# Mutating an antibody Fv against chorismate mutase

Target, chorismate mutase: MVLRLYGIRGATTVKENESQEILKETGRLLETIMQENRLLEENVVSIIFTTTPDLNAEFPAKAARQLGLNNTPLLGTVEADVPHGLPKCIRILIHAYLETGSEIKHVYLNEAVNLRPDMVQKTLSW

Starting Fv, numbered sequentially along each chain: VH: QVQLQESGPGLVKPSETLSLTCTVSGFSVSDYNSHWVRQAPGKGLEWLGVIDYDGKTNYNTPFTSRLTISVDTSKNQFSLKLSSVTAADTAVYYCAREDDNAFDHWGQGTLVTVSS VL: EIVLTQSPDFQSVTPKEKVTITCRASQSLIFGFHWYQQKPDQSPKLLIKHVDDLESGIPSRFSGSGSGTDFTLTINSLEAEDAATYYCQQSFKKPTTFGQGTKLEIK

A model of the two together, with the target as the first chain:
Amino acid sequence: MVLRLYGIRGATTVKENESQEILKETGRLLETIMQENRLLEENVVSIIFTTTPDLNAEFPAKAARQLGLNNTPLLGTVEADVPHGLPKCIRILIHAYLETGSEIKHVYLNEAVNLRPDMVQKTLSW
Amino acid sequence: QVQLQESGPGLVKPSETLSLTCTVSGFSVSDYNSHWVRQAPGKGLEWLGVIDYDGKTNYNTPFTSRLTISVDTSKNQFSLKLSSVTAADTAVYYCAREDDNAFDHWGQGTLVTVSS
Amino acid sequence: EIVLTQSPDFQSVTPKEKVTITCRASQSLIFGFHWYQQKPDQSPKLLIKHVDDLESGIPSRFSGSGSGTDFTLTINSLEAEDAATYYCQQSFKKPTTFGQGTKLEIK
Repeated sequence: MVLRLYGIRGATTVKENESQEILKETGRLLETIMQENRLLEENVVSIIFTTTPDLNAEFPAKAARQLGLNNTPLLGTVEADVPHGLPKCIRILIHAYLETGSEIKHVYLNEAVNLRPDMVQKTLSW
Repeated sequence: QVQLQESGPGLVKPSETLSLTCTVSGFSVSDYNSHWVRQAPGKGLEWLGVIDYDGKTNYNTPFTSRLTISVDTSKNQFSLKLSSVTAADTAVYYCAREDDNAFDHWGQGTLVTVSS
Repeated sequence: EIVLTQSPDFQSVTPKEKVTITCRASQSLIFGFHWYQQKPDQSPKLLIKHVDDLESGIPSRFSGSGSGTDFTLTINSLEAEDAATYYCQQSFKKPTTFGQGTKLEIK
């Protein structure tokens, strides 16, 4: 079995800038990404979380610890404040080792479904 | 139109195997997680187990030695076998589709009675 | 396993009134908390997923709230058709579990 490093993306939105909302939607998104791609923490190299500037009530990375990802490097940051961008948005980028040729499943939830790349007819293979 | 429908014998003798099939339409069993849930008469809902879209199974603890869930993608069906049944296994059995972590579509349910 | 305890077990209610049903989890939940409605002789129907996300086609009088271990289903102006048994569910950790149910009857 040959492993290769992949980037796995996801995004979601929250209804309000509240700690519970941020943790809930981040946890939901992260769990979905991990299940869809059959990720184990031992295969995950790093997880990067971004928020739009209108989300500052909580650290999204806290949701990863609450899911039991205690050894994974986590980094949180803020997106550029683009006026026409999707508001109240949380993004996740995971770097992980998977079997070479794995189909990567990017995950988009709530209002972020319009960010999905499936409309560009790309198939991930290798 | 998403639909699920349970089928199988409504009467099973004690110590025998209860066998049910869920036939689905409007989606492929290979794209969703498929669950079995039961409800004894006048009682609440009890989760039995799941078969994931990739064929992996997970069973509720009391049933791990007696329960088998399987899928037939060519027929767009998944199935339940529960061995060594007793009167305590009398219930309405539901199949359900999981989407976004919740059970968004359910079959109509089928009553299975365990009796001599 | 995570035990869900609903309150009350049974409630007789007057149309047009506000109804609340509570569900308490034995462990904290981040996500994966859902509500179902089951009318007599029918299968369960998903009402609300992920605490407060109302399913398509469900009337806006239904709402959900809560976090951690304490969750609430609210019906803001009860209709006669809302007479049913309501179940909470957690799918945060396996095995997924249901509350024992809350039966609402109309006075």

All structures and changes in binding described here are predictions, not measurements.

## Trial 1

Problem: Does VL Phe31→Ser compromise predicted binding relative to the parent, here the starting design?

Solution: Yes, it is predicted to compromise it, and the parent stays. In CDR-L1, the phenylalanine lies against the target's helical residues Lys24, Gly27, Arg28, Glu31 and Leu67. Serine only grazes Lys24 and Arg28, so lost packing probably explains the decline.

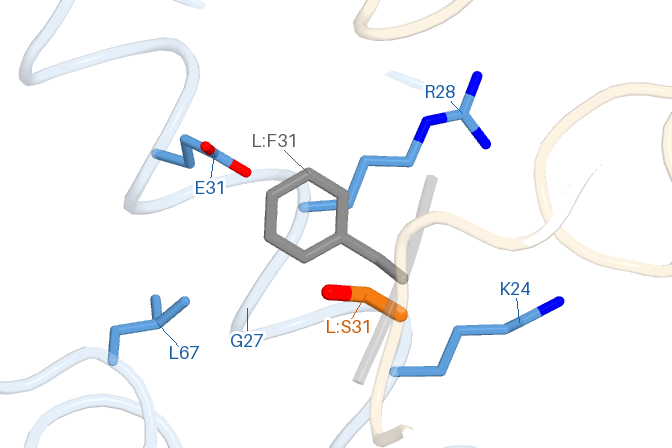
VL Phe31→Ser, with the old side chain gray, the new one orange, and target Lys24, Gly27, Arg28, Glu31 and Leu67 blue. Here and below, any dashes link polar atoms that lie close in one sampled model; the text goes by what most predictions agree on, which may be fewer bonds.

## Trial 2

Problem: Estimate whether VL Asp52→Ser improves, impairs or maintains binding.

Solution: It likely impairs it severely. This CDR-L2 aspartate, though near target Glu21, forms salt bridges with target Lys15 and Lys24 and a backbone hydrogen bond to Lys15. Serine has no charge to offer the lysines, and the variant cannot be placed reliably on the target.

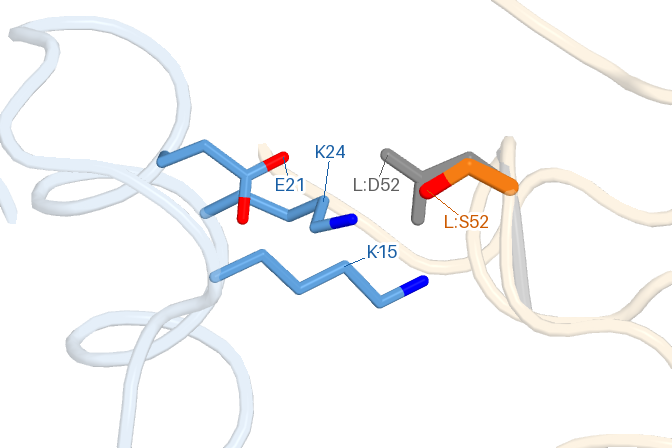
VL Asp52→Ser, overlaid on the parent's pose, with target Lys15, Glu21 and Lys24.

## Trial 3

Problem: With VL Asp52→Asn, would the binder be expected to hold the target more firmly?

Solution: No, the predicted hold is far weaker. Asparagine is nearly aspartate's shape but neutral, and no dependable binding pose emerges. Shape alone apparently cannot replace the two salt bridges.

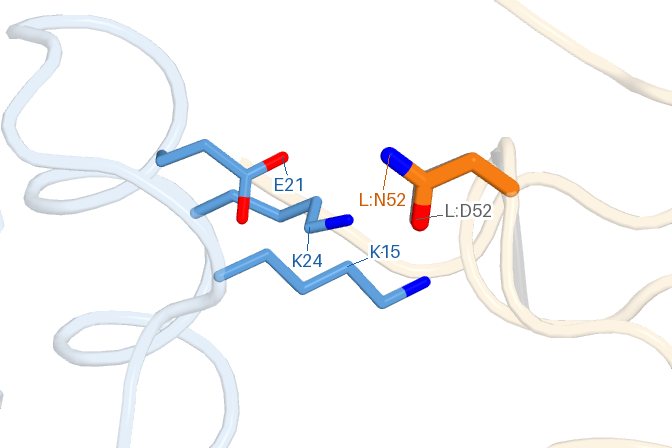
VL Asp52→Asn, overlaid on the parent's pose, with target Lys15, Glu21 and Lys24.

## Trial 4

Problem: Does VL Asp52→Tyr compromise binding relative to the parent?

Solution: Yes, a large loss is predicted. Tyrosine removes the charge that pairs with the target's lysines and adds a bulky ring. The variant's pose is uncertain, so the two effects cannot be separated.

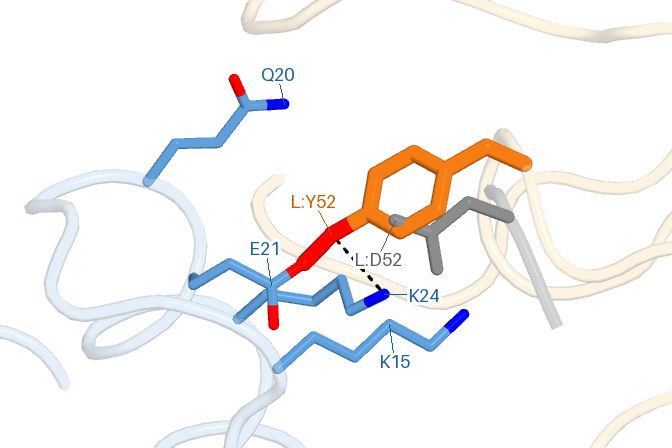
VL Asp52→Tyr with target Lys15, Gln20, Glu21 and Lys24.

## Trial 5

Problem: Is VL Asp52→Glu likely to improve, impair or maintain binding?

Solution: It is predicted to impair it greatly, so aspartate stays. Glutamate keeps the charge, yet yields no trustworthy pose. Its extra methylene may misalign the carboxylate with the lysines or push it toward target Glu21, suggesting that length matters as well as charge.

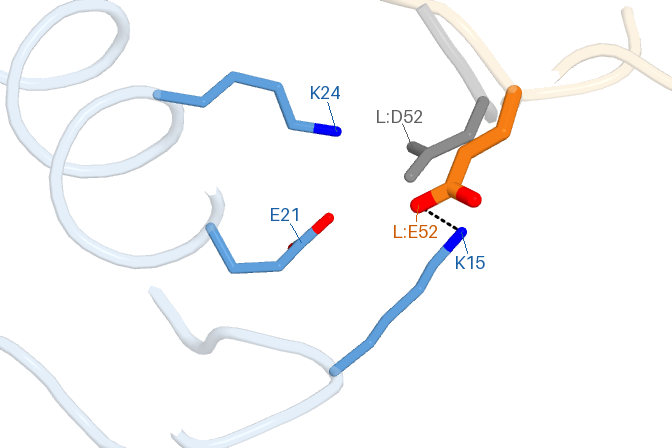
VL Asp52→Glu with target Lys15, Glu21 and Lys24.

## Trial 6

Problem: Would VH Tyr53→Arg give the binder a firmer predicted hold?

Solution: Yes, the modelled hold is firmer, and this variant becomes the parent. In CDR-H2, tyrosine hydrogen-bonds to the backbone of target Glu36. Arginine instead forms a salt bridge with that glutamate, while neighbouring VH Asp54 gains packing against target Arg38. These gains seem to outweigh the like charge of nearby target Lys105.

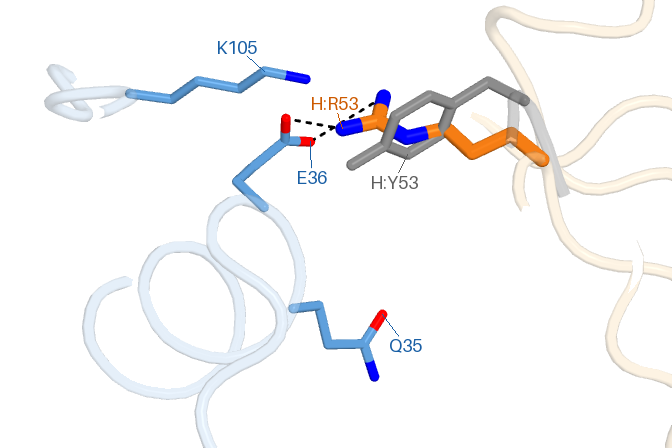
VH Tyr53→Arg with target Gln35, Glu36 and Lys105.

## Trial 7

Problem: Does VL Ile30→Val compromise binding relative to the parent?

Solution: No, it is a predicted improvement and is carried forward. Both side chains rest against target Leu23 and Gln66 from CDR-L1, and VL Asp52 now also packs against target Lys15. Valine, one carbon smaller, may let the light chain settle closer, though its own contacts do not explain the gain.

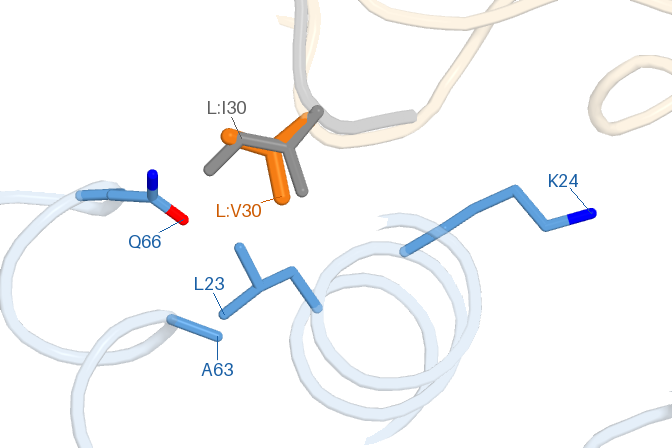
VL Ile30→Val with target Leu23, Lys24, Ala63 and Gln66.

## Trial 8

Problem: Estimate whether VL His50→Phe improves, impairs or maintains binding.

Solution: It likely impairs it sharply. The CDR-L2 histidine packs against and hydrogen-bonds to target Arg28, and makes a backbone hydrogen bond to target Lys24. With phenylalanine, no convincing complex is modelled, perhaps because its ring lacks histidine's hydrogen-bonding nitrogens.

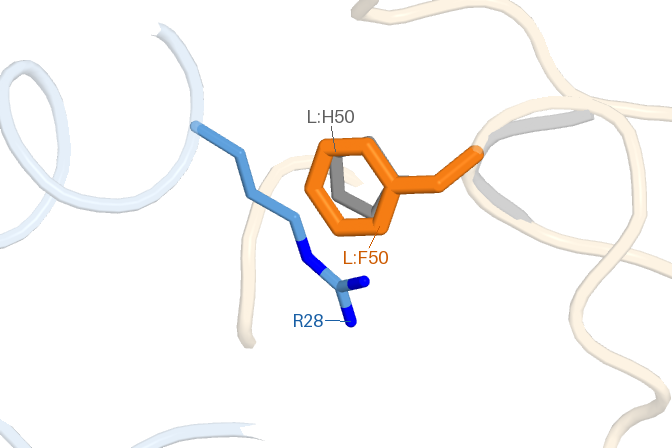
VL His50→Phe, overlaid on the parent's pose, with target Arg28.

## Trial 9

Problem: With VH Ser30→Glu, would the binder be expected to grip more firmly?

Solution: No, the predicted grip is about the same, and the parent keeps serine. This CDR-H1 serine only brushes Arg38, in a target loop. Glutamate gains a backbone hydrogen bond to it but no salt bridge, which may be why the added charge brings no clear benefit.

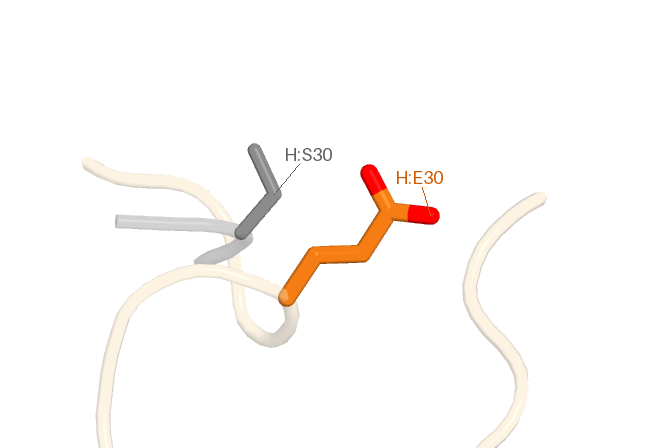
VH Ser30→Glu, with no target residue near enough to be drawn.

## Trial 10

Problem: Does VH Asp100→Trp compromise binding relative to the parent?

Solution: Yes, predicted binding falls steeply. The CDR-H3 aspartate forms a salt bridge with target Arg28. Large, neutral tryptophan cannot keep that pairing and may crowd the helix, although the pose is too uncertain to assign new contacts.

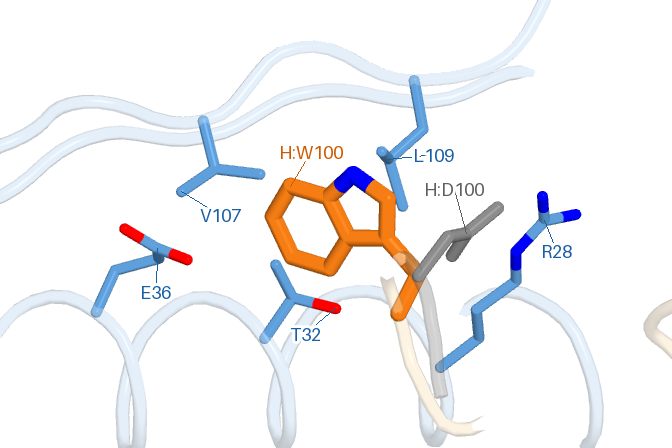
VH Asp100→Trp, overlaid on the parent's pose, with target Arg28, Thr32, Glu36, Val107 and Leu109.

## Trial 11

Problem: Is VL Asp53→Trp likely to improve, impair or maintain binding?

Solution: It is expected to impair it heavily. This CDR-L2 aspartate forms salt bridges with target Lys15 and Arg28, while lying near target Glu25. Tryptophan leaves the binder without a reliable placement. Lost bridges and added bulk probably outweigh any relief from Glu25's repulsion.

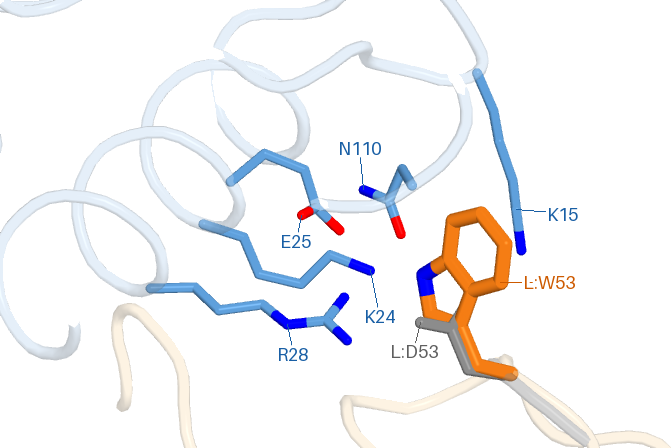
VL Asp53→Trp, overlaid on the parent's pose, with target Lys15, Lys24, Glu25, Arg28 and Asn110.

## Trial 12

Problem: Would VL Val30→Tyr give the binder a firmer predicted hold?

Solution: No, the computed hold is much weaker, and valine stays. Valine fits against target Leu23 and Gln66, whereas tyrosine gives no credible pose. Since valine also outranks isoleucine, space here appears limited.

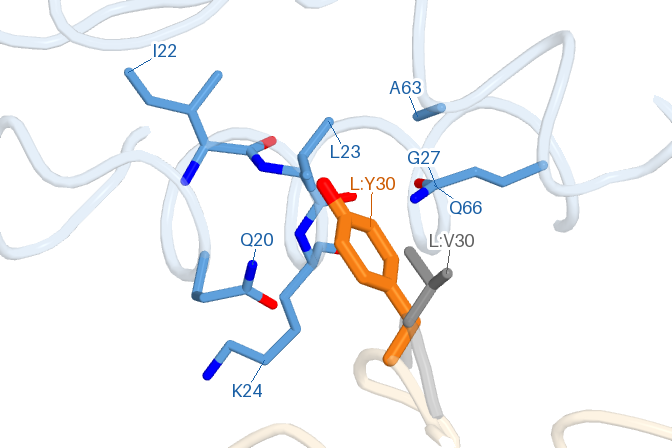
VL Val30→Tyr, overlaid on the parent's pose, with target residues including Leu23, Lys24, Ala63 and Gln66.

## Trial 13

Problem: Does VH Asn101→Phe compromise binding relative to the parent?

Solution: No, it is a predicted improvement and joins the parent. The CDR-H3 asparagine makes no lasting target contact, while phenylalanine lies against target Glu31 and Gln35, one helical turn apart. The ring plausibly covers the carbon stretches of these polar side chains, more than offsetting the loss of packing between VL Asp52 and target Lys15.

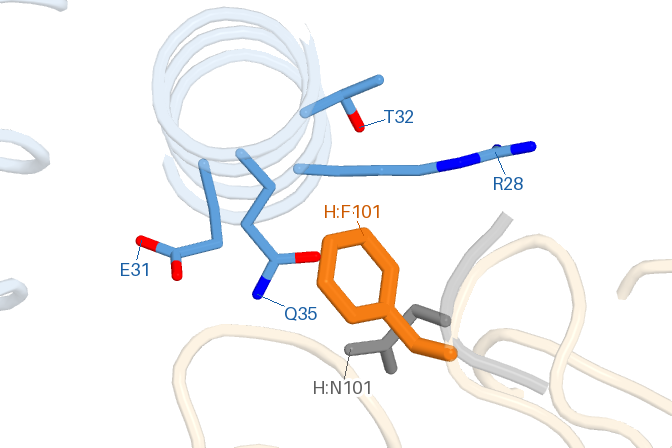
VH Asn101→Phe with target Arg28, Glu31, Thr32 and Gln35.

## Trial 14

Problem: Estimate whether VL Phe31→Val improves, impairs or maintains binding.

Solution: It likely impairs it severely, and phenylalanine stays. Valine still touches target Gly27 and Arg28 but loses Lys24, Glu31 and Leu67. New packing between VH Phe101 and target Thr32 does not compensate. Like serine, valine seems too small to cover this patch.

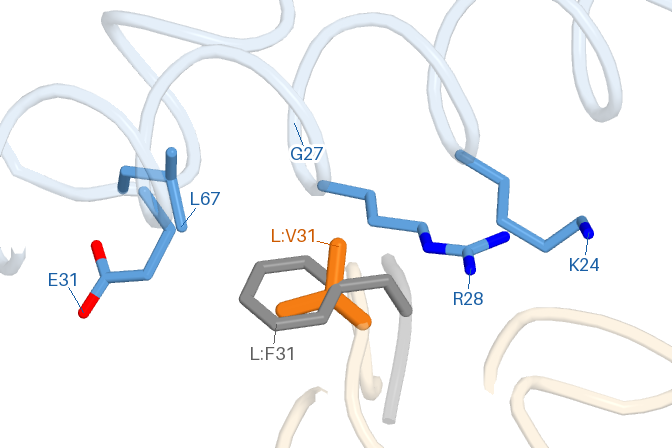
VL Phe31→Val with target Lys24, Gly27, Arg28, Glu31 and Leu67.

## What does this target want from a binder?

The best design carries VH Tyr53→Arg + VL Ile30→Val + VH Asn101→Phe. Its interface is confidently modelled, and its predicted binding is far better than the starting design's.

Final sequence: VH: QVQLQESGPGLVKPSETLSLTCTVSGFSVSDYNSHWVRQAPGKGLEWLGVIDRDGKTNYNTPFTSRLTISVDTSKNQFSLKLSSVTAADTAVYYCAREDDFAFDHWGQGTLVTVSS VL: EIVLTQSPDFQSVTPKEKVTITCRASQSLVFGFHWYQQKPDQSPKLLIKHVDDLESGIPSRFSGSGSGTDFTLTINSLEAEDAATYYCQQSFKKPTTFGQGTKLEIK

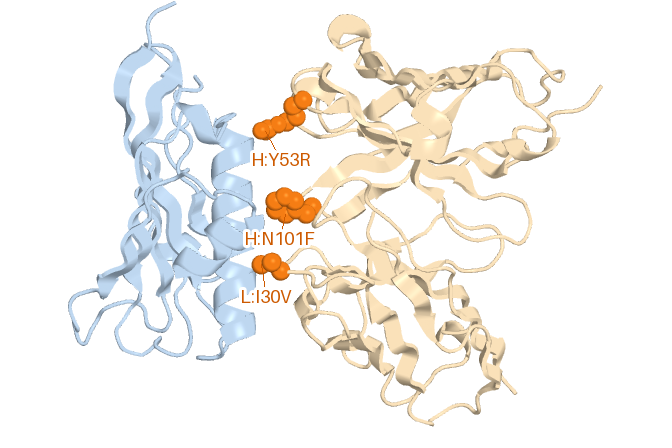
The final complex, with the target pale blue, the binder pale orange and side chains that differ from the start as orange spheres.

The predictions favor aspartates facing the target's Lys15, Lys24 and Arg28, supplied by VL Asp52, VL Asp53 and VH Asp100, with VL His50 adding a hydrogen bond to Arg28. In CDR-H2, they favor complementary charges: VH Arg53 for target Glu36, beside the unchanged pairing of VH Asp54 with target Arg38.

Against the target's helices, they favor phenylalanine at VL 31 and VH 101, and a small hydrophobic side chain at VL 30. VH 30 accepts serine or glutamate about equally.

They disfavor neutralizing or lengthening VL Asp52, shrinking VL Phe31, replacing VL His50 with a nonpolar ring, and placing bulky aromatics at VL 30, VL 53 or VH 100.